# A minibinder against a halobacterial IclR family regulator

We start with a helical minibinder of 69 residues, modelled against an IclR family transcription regulator from Halobacteria. Its first two helices lie along a helix near the target's C-terminus.

Target sequence: MTSEHGDGGPRTLKTVSTASRVLDAVREHDEVGASDLAAALDVSKSTAYIHLRTLEENGFLVQRGDTYRLAFKFTVLGEYVRNRSPLYRYGKSEVDDLAEETNQYTHLVTEEDGFGINLYQVRGDTGIDGEYQTDKIQRRDHLHYTASGKAILAYLPRERVEEILDERGLPARTANTVTDAESLFAELERVRERGYAYNDGEEIDGFRAVGAPVRDADGDVLGSLSVSGPASVMQGDRFEEEMPQRVTQSANVIEVNITMDARANQSV

Starting design: MTRDEVIRELLRMQPESKSFITKNIALQAALWLSGRPEGKAKYEELSPKVPKKARERLERLVAEGERAR

Computed backbone of the complex, before any changes:
Amino acid sequence: MTSEHGDGGPRTLKTVSTASRVLDAVREHDEVGASDLAAALDVSKSTAYIHLRTLEENGFLVQRGDTYRLAFKFTVLGEYVRNRSPLYRYGKSEVDDLAEETNQYTHLVTEEDGFGINLYQVRGDTGIDGEYQTDKIQRRDHLHYTASGKAILAYLPRERVEEILDERGLPARTANTVTDAESLFAELERVRERGYAYNDGEEIDGFRAVGAPVRDADGDVLGSLSVSGPASVMQGDRFEEEMPQRVTQSANVIEVNITMDARANQSV
Amino acid sequence: MTRDEVIRELLRMQPESKSFITKNIALQAALWLSGRPEGKAKYEELSPKVPKKARERLERLVAEGERAR
């Protein structure tokens, strides 16, 4: 028997897992050749080359000289996945409007596999946060140190939150990051009580955010809508009053539209 | 008006000023009529705080939405 390590669940294929690690490495390095890939993944050069060639033959990579990059097949797949989301379908215009009204970065985030996934973002007119913001759309993030993530966690069943914390941990990003479960659950209760979450320098020093949950017709959280910016702008009544009202109202519009759409499709 | 038409009207409701209170209350009524009970509780809490003209409009729309079943 030559399958992967059996640990009490269904068996998986190591070669598929390696292919996934190859795709991640190509994304991380923008382009990669077989030698650099082998070093990055600690595999033989022949293993790296066979995976690169196999992924290219199946349309996931494009070869340019002696390096490989991710193919536009991922754009096609990503557009399909994103367009099926009611959160994206009804949230996109609300993100556009909120970013225009506030001049702050506005984010639409869902949860998958215990990570936050940024489905859509509009850049605000801010002078200081440009380099931080360019990478956010292209990665998954932990949930506990973002306003979006805490808004989601607050409306997940406790058992699900416990599973996420057990699997993903509570890594610190700043001195303000909540890094223990008891403190996090106390914070999530406050989020449920007021209806929105704050991020006060918990992801990056000097950055603040406000996030509100977006729930489906059954009341289950689908994701969140949030606004973020430098503390020099996000302060006083703007941070404590105006932004919570704007974000919550925009999230409620998305929820109404999702609920109406669900009702319209019940007889189909 | 159908219930869905009432809900859409509540979504379009514009305040006479930049006050968010009237828009928030209209959204809570829309949530309520769409089938979300938390919207009703919040609507009832906030509706006394709305200026008379806007409150009368809200009450008329809500009553119509409840009748529309």

From binder helix 1, Asp4, Ile7 and Leu11 meet target Val256, Met260 and Arg263. Binder helix 2 lays Phe20, Leu27, Gln28, Leu31 and Ser34 along the stretch from target Gln245 to Thr259, and the following loop adds Arg36. Every structure and binding effect here is computed, not measured. Each variant mutates the running best binder.

## The loop and the central contacts

We begin in the loop with p.Arg36Lys, which the calculation disfavors. Arginine forms a salt bridge with target Glu255 and hydrogen bonds to the backbone of target Arg215 and Asp216. Lysine yields no reliable pose, which suggests that positive charge alone cannot replace arginine's branched tip.

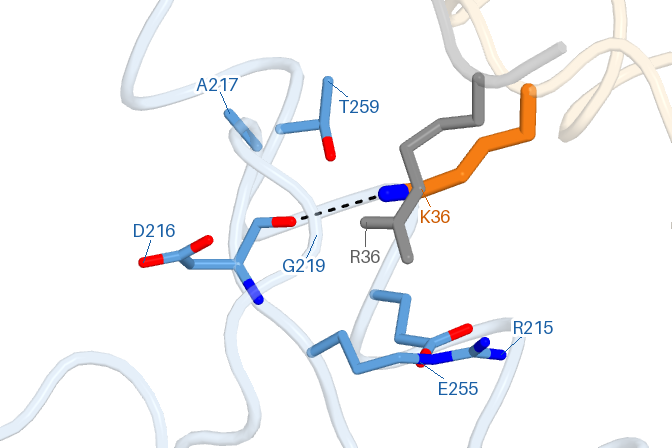
Here p.Arg36Lys appears near target Arg215, Asp216 and Glu255, with the old side chain gray, the new one orange and target residues blue. Here and below, any dashes link polar atoms that lie close in one sampled model; the text goes by what most predictions agree on, which may be fewer bonds.

In helix 2, p.Leu27Val is strongly favored by the calculation and becomes the running best. Both side chains rest against target Gln249, Asn252 and Val253. However, binder Asn24 gains a backbone hydrogen bond with target Gln249, and binder Glu38 a salt bridge with target Arg215. The shorter valine may let the helix settle more snugly.

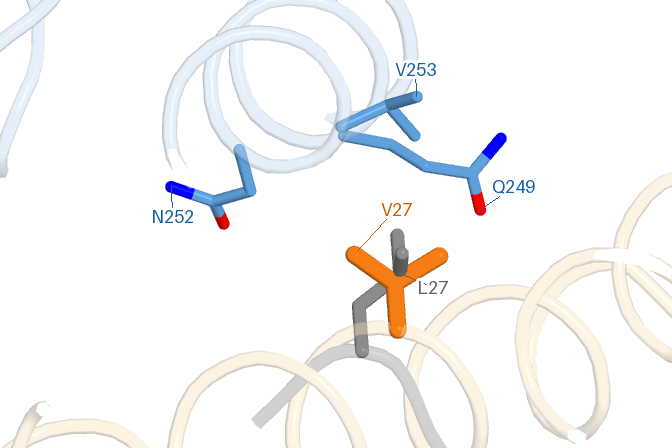
The mutation p.Leu27Val is shown with target Gln249, Asn252 and Val253.

In helix 1, p.Leu11Phe is disfavored. Leucine now only grazes target Val253, Val256 and Asn257, whereas phenylalanine presses against both valines. Closer packing sounds helpful, so the contacts do not explain this result.

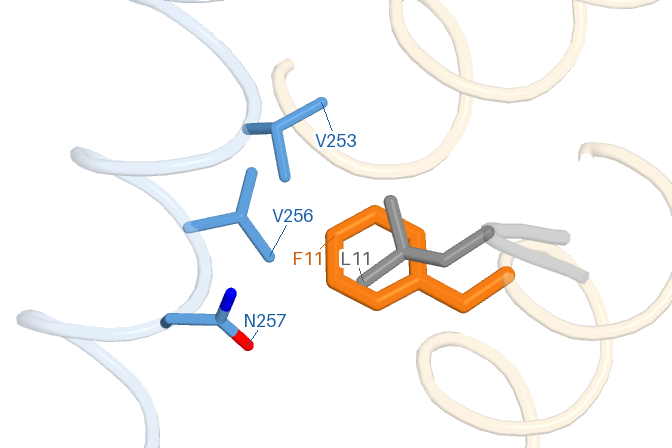
Target Val253, Val256 and Asn257 are drawn around p.Leu11Phe.

Back on helix 2, the calculation disfavors p.Gln28Tyr. Glutamine's hydrogen bond to target Asn252 gives way to a ring that merely brushes that residue and target Thr248. Binder Glu38 also ends up near the like-charged target Glu255, which may add to the cost.

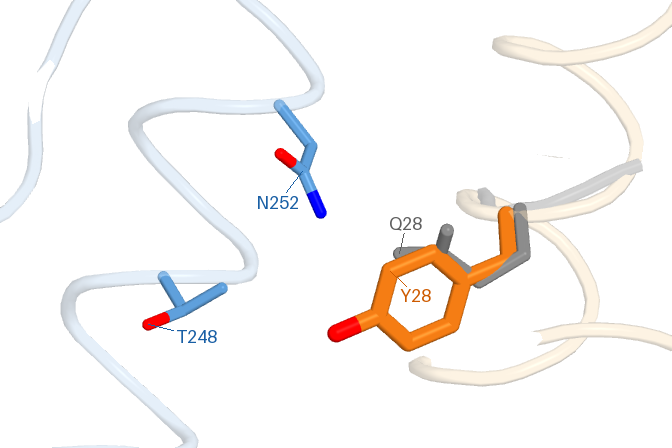
Here p.Gln28Tyr appears beside target Thr248 and Asn252.

Together, p.Leu10Met and p.Gln28Asn are strongly disfavored. Binder position 10, in helix 1, makes no lasting target contact with either side chain. Asparagine keeps glutamine's amide but is one carbon shorter, and it loses the hydrogen bond to target Asn252. Insufficient reach is a plausible cause, though neither mutation is tested alone.

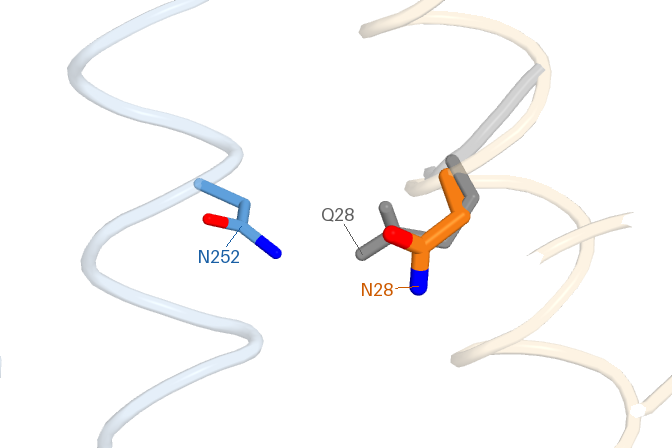
The mutation p.Gln28Asn is shown with target Asn252.

With p.Val27Gln, we get a variant that the calculation heavily disfavors. Valine nestles against target Gln249, Asn252 and Val253, while glutamine gives no dependable pose. A long polar side chain probably fits this spot poorly.

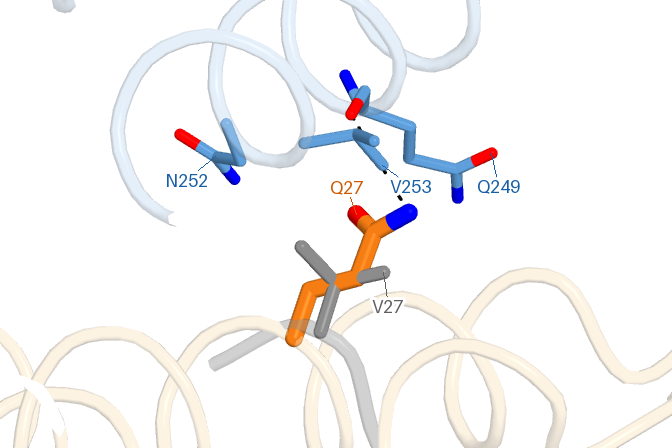
Target Gln249, Asn252 and Val253 are drawn around p.Val27Gln.

## The end of helix 2 and its neighbors

At the end of helix 2, p.Ser34Leu is strongly favored. Serine touches only target Thr259, whereas leucine also reaches target Val256 and Arg263, presumably burying more nonpolar surface. Farther away, binder Gln14 gains a hydrogen bond to target Gln249 and packing against target Val253, while binder Asn24 trades its backbone bond to that glutamine for packing. The running best now carries Val27 and Leu34.

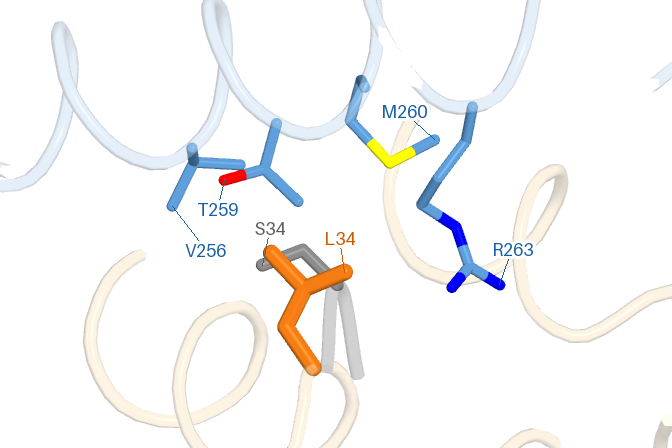
Here p.Ser34Leu appears with target Val256, Thr259, Met260 and Arg263.

Combining p.Ala30Val in helix 2 with p.Glu38Trp in helix 3 is sharply disfavored. Beforehand, alanine sits against target Val256 and glutamate pairs with target Arg215. Afterwards, there is no trustworthy pose to inspect. Crowding at the first site or the lost charge at the second could be responsible.

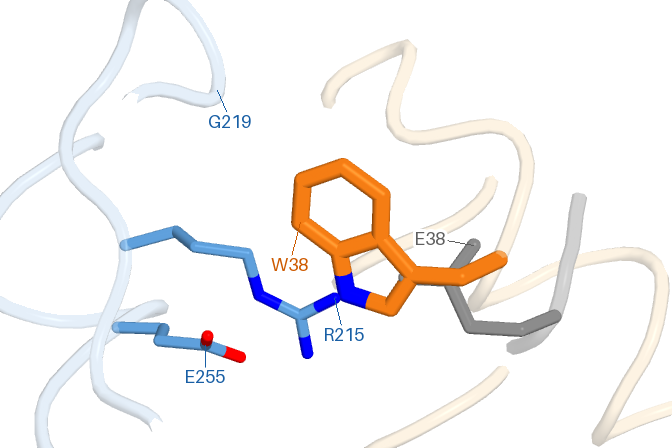
The mutation p.Glu38Trp is shown with target Arg215, Gly219 and Glu255.

The calculation strongly disfavors the helix 2 pair p.Lys23His and p.Leu34Asn. Histidine leans on target Gln249 but lacks lysine's salt bridge to target Glu101. Asparagine still meets target Val256 and Thr259, and it hydrogen bonds to target Arg263. Binder Gln14 and Ala30 lose their contacts, however, and the gains, including contacts from binder Asn24 and Val27 to target Gln249, apparently cannot compensate.

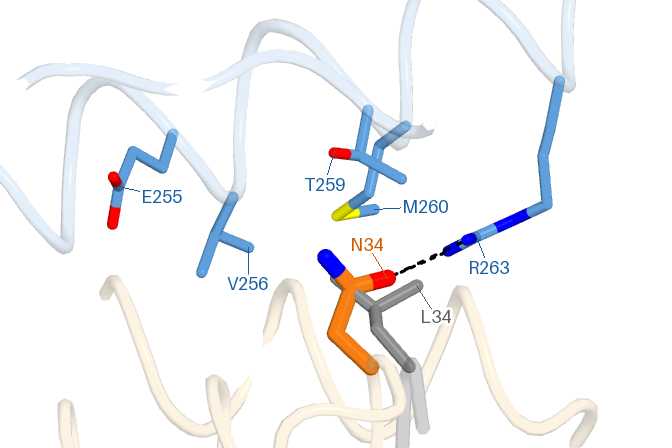
Target Val256, Thr259 and Arg263 are among the residues drawn around p.Leu34Asn.

## Helix 1 and the charged edges

Near the binder's N-terminus, p.Asp4Ile is heavily disfavored. Aspartate lies against target Met260 and forms a salt bridge with target Arg263. Isoleucine cannot pair with that charge and scarcely reaches the methionine, so this edge seems to suit an acidic residue.

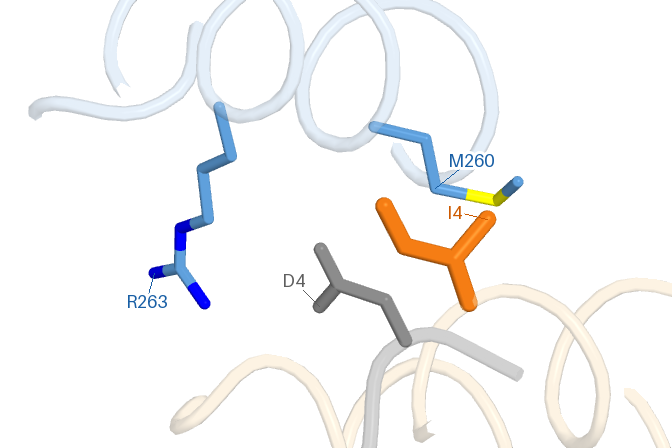
Here p.Asp4Ile appears beside target Met260 and Arg263.

Next we pair p.Arg8Lys with p.Gln28Asn, and the variant is strongly disfavored. In helix 1, either basic side chain rests on target Met260. Asparagine again misses the hydrogen bond to target Asn252, and binder Gln14 loses both its contacts. That fits a need for glutamine's length at position 28, without clearing the lysine of blame.

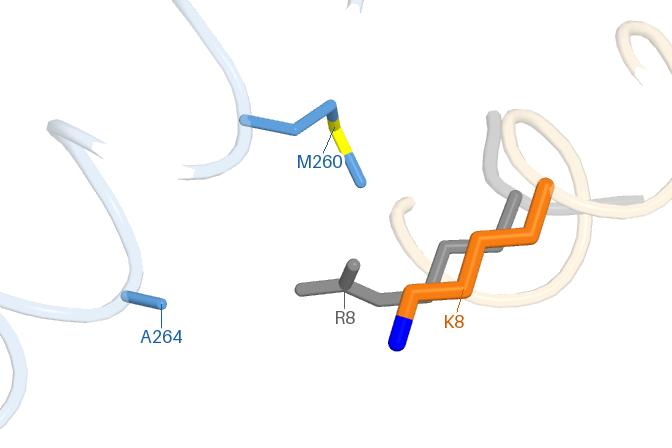
The mutation p.Arg8Lys is shown with target Met260 and Ala264.

When p.Arg8Lys comes with p.Lys23Ala, the calculation disfavors it by a wide margin. The contact with target Met260 survives, but alanine removes the salt bridge to target Glu101 and only skims target Gln249. Binder Gln14 disengages too. The missing charge pair is a likely contributor, although the two mutations are not separated.

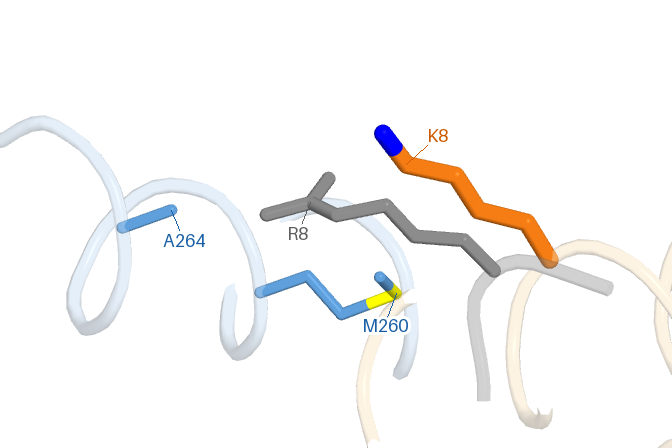
Target Met260 and Ala264 are drawn beside p.Arg8Lys.

A variant carrying p.Arg3Leu and p.Lys23Arg is disfavored. At the start of helix 1, leucine lightly touches target Arg263, where the original arginine had no stable partner. Binder Arg23 keeps its position's positive charge, yet loses the bridge to target Glu101 and sits near target Arg246, where repulsion is possible. The placement of the charge seems to matter.

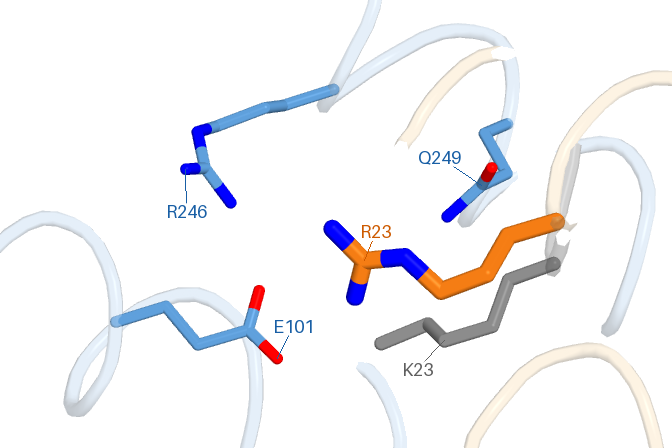
Here p.Lys23Arg appears with target Glu101, Arg246 and Gln249.

## The middle of the interface and its flanks

We revisit p.Gln28Tyr, now with binder Leu34 present, and it is strongly disfavored. Tyrosine again exchanges the hydrogen bond to target Asn252 for glancing contacts. Binder Asp4 also loses its salt bridge and binder Gln14 its contacts, suggesting a disturbance that spreads to helix 1.

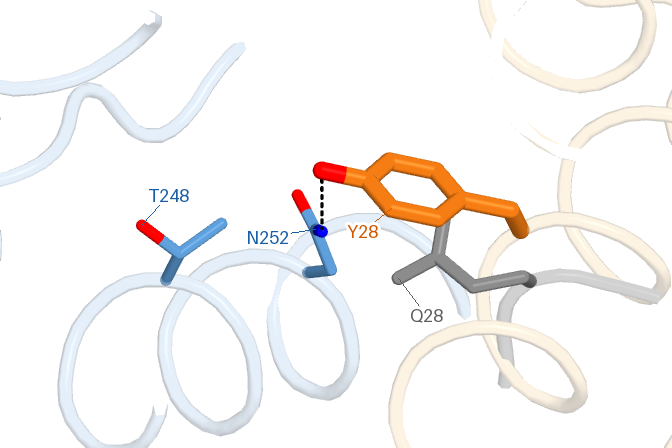
The mutation p.Gln28Tyr is shown with target Thr248 and Asn252.

One residue earlier, the calculation heavily disfavors p.Val27Thr. Threonine has nearly valine's shape, with a hydroxyl replacing a methyl. It keeps the packing against target Asn252 and Val253 and adds a hydrogen bond to target Gln249, but binder Gln14 and Asn24 lose their contacts with that glutamine. The new bond may compete with a better arrangement.

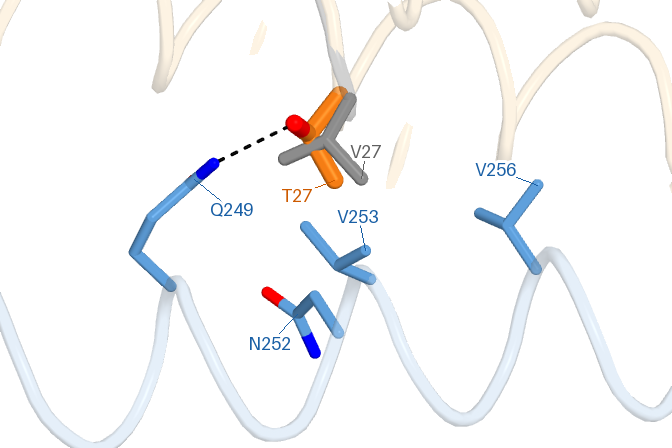
Target Gln249, Asn252, Val253 and Val256 are drawn around p.Val27Thr.

In the loop, p.Arg36Ser is sharply disfavored. Arginine bridges to target Glu255 despite the nearby positive charge of target Arg215, while serine holds no consistent contact. Binder Asp4 loses its salt bridge as well, and binder Gln14 lets go. Together with the lysine variant, this suggests that both reach and the guanidinium group matter.

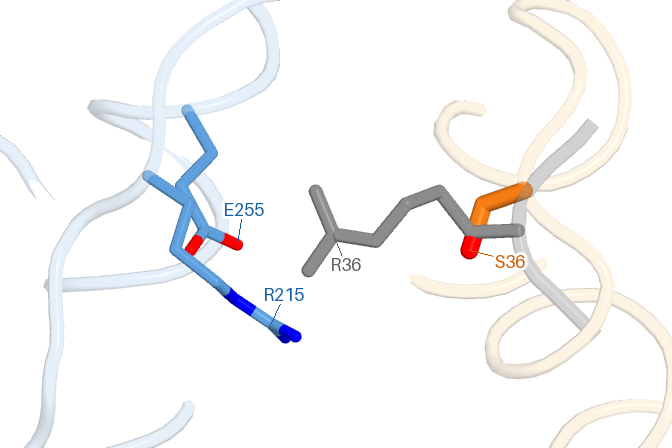
Here p.Arg36Ser appears beside target Arg215 and Glu255.

The pairing of p.Leu11Tyr and p.Lys23Thr is strongly disfavored by the calculation. Tyrosine covers target Val256 and Asn257 just as leucine does. Threonine gives up the salt bridge to target Glu101, and binder Gln14 again loses its grip. The lost charge is a recurring suspect, but the larger ring could also contribute.

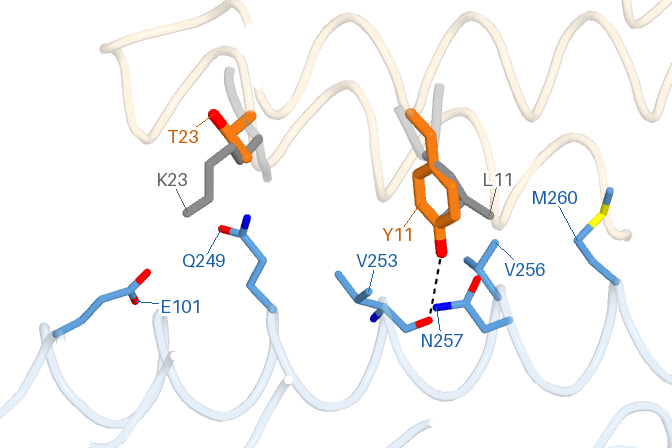
The mutations p.Leu11Tyr and p.Lys23Thr are shown with target Glu101, Gln249, Val256 and Asn257.

The pairing of p.Arg3Leu and p.Ile25Ala is favored by the calculation, and both join the running best. Leucine replaces an unengaged arginine and just grazes target Arg263. Binder position 25, in helix 2, has no persistent target contact before or after. Binder Leu34 gains packing against target Met260, but these small changes do not clearly explain the result, and neither mutation can claim it alone.

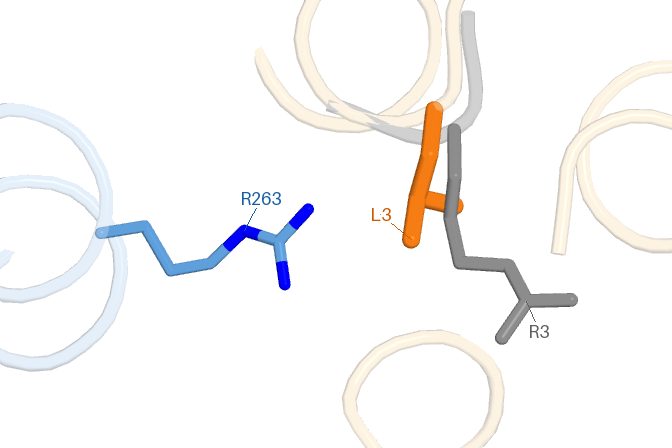
Target Arg263 is drawn beside p.Arg3Leu.

## The whole interface

The best design overall carries p.Arg3Leu, p.Ile25Ala, p.Leu27Val and p.Ser34Leu. The calculation strongly favors it over the start, and its interface is confidently predicted.

Final design: MTLDEVIRELLRMQPESKSFITKNAAVQAALWLLGRPEGKAKYEELSPKVPKKARERLERLVAEGERAR

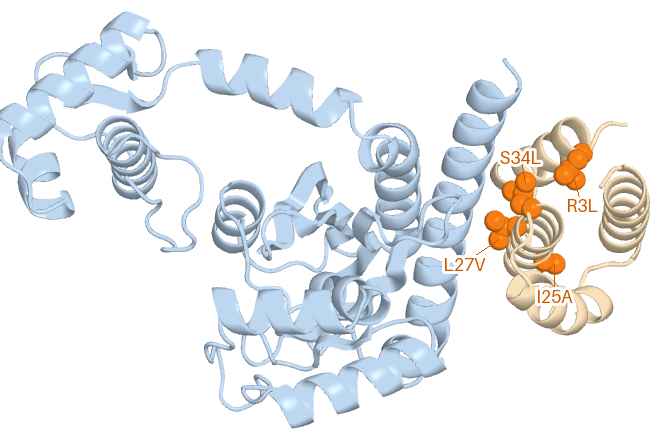
The final complex shows the target in pale blue and the binder in pale orange, with side chains that differ from the start as orange spheres.

So what does this target want? The predictions favor nonpolar coverage of target Val253, Val256 and Met260. The clearest preferences on the binder are a compact valine at 27 and a leucine at 34. Binder Ile7, Leu11, Ala30 and Leu31 fill out that surface, and binder Phe20 extends it toward target Gln245 and Arg246.

Around this core, the predictions favor polar side chains with suitable charge and reach. Binder Asp4 pairs with target Arg263, binder Gln28 with target Asn252, and binder Arg36 with target Glu255. The bridges from binder Lys23 to target Glu101 and from binder Glu38 to target Arg215 also look worth keeping, though they are changed only in double mutants. The hydrogen bond from binder Gln14 to target Gln249 disappears in many disfavored variants.

The predictions argue against polar residues at binder position 27 and probably 34, aromatic rings at 11 and 28, and casual use of conservative swaps, since a similar side chain may not put its charge or amide where the target can use it.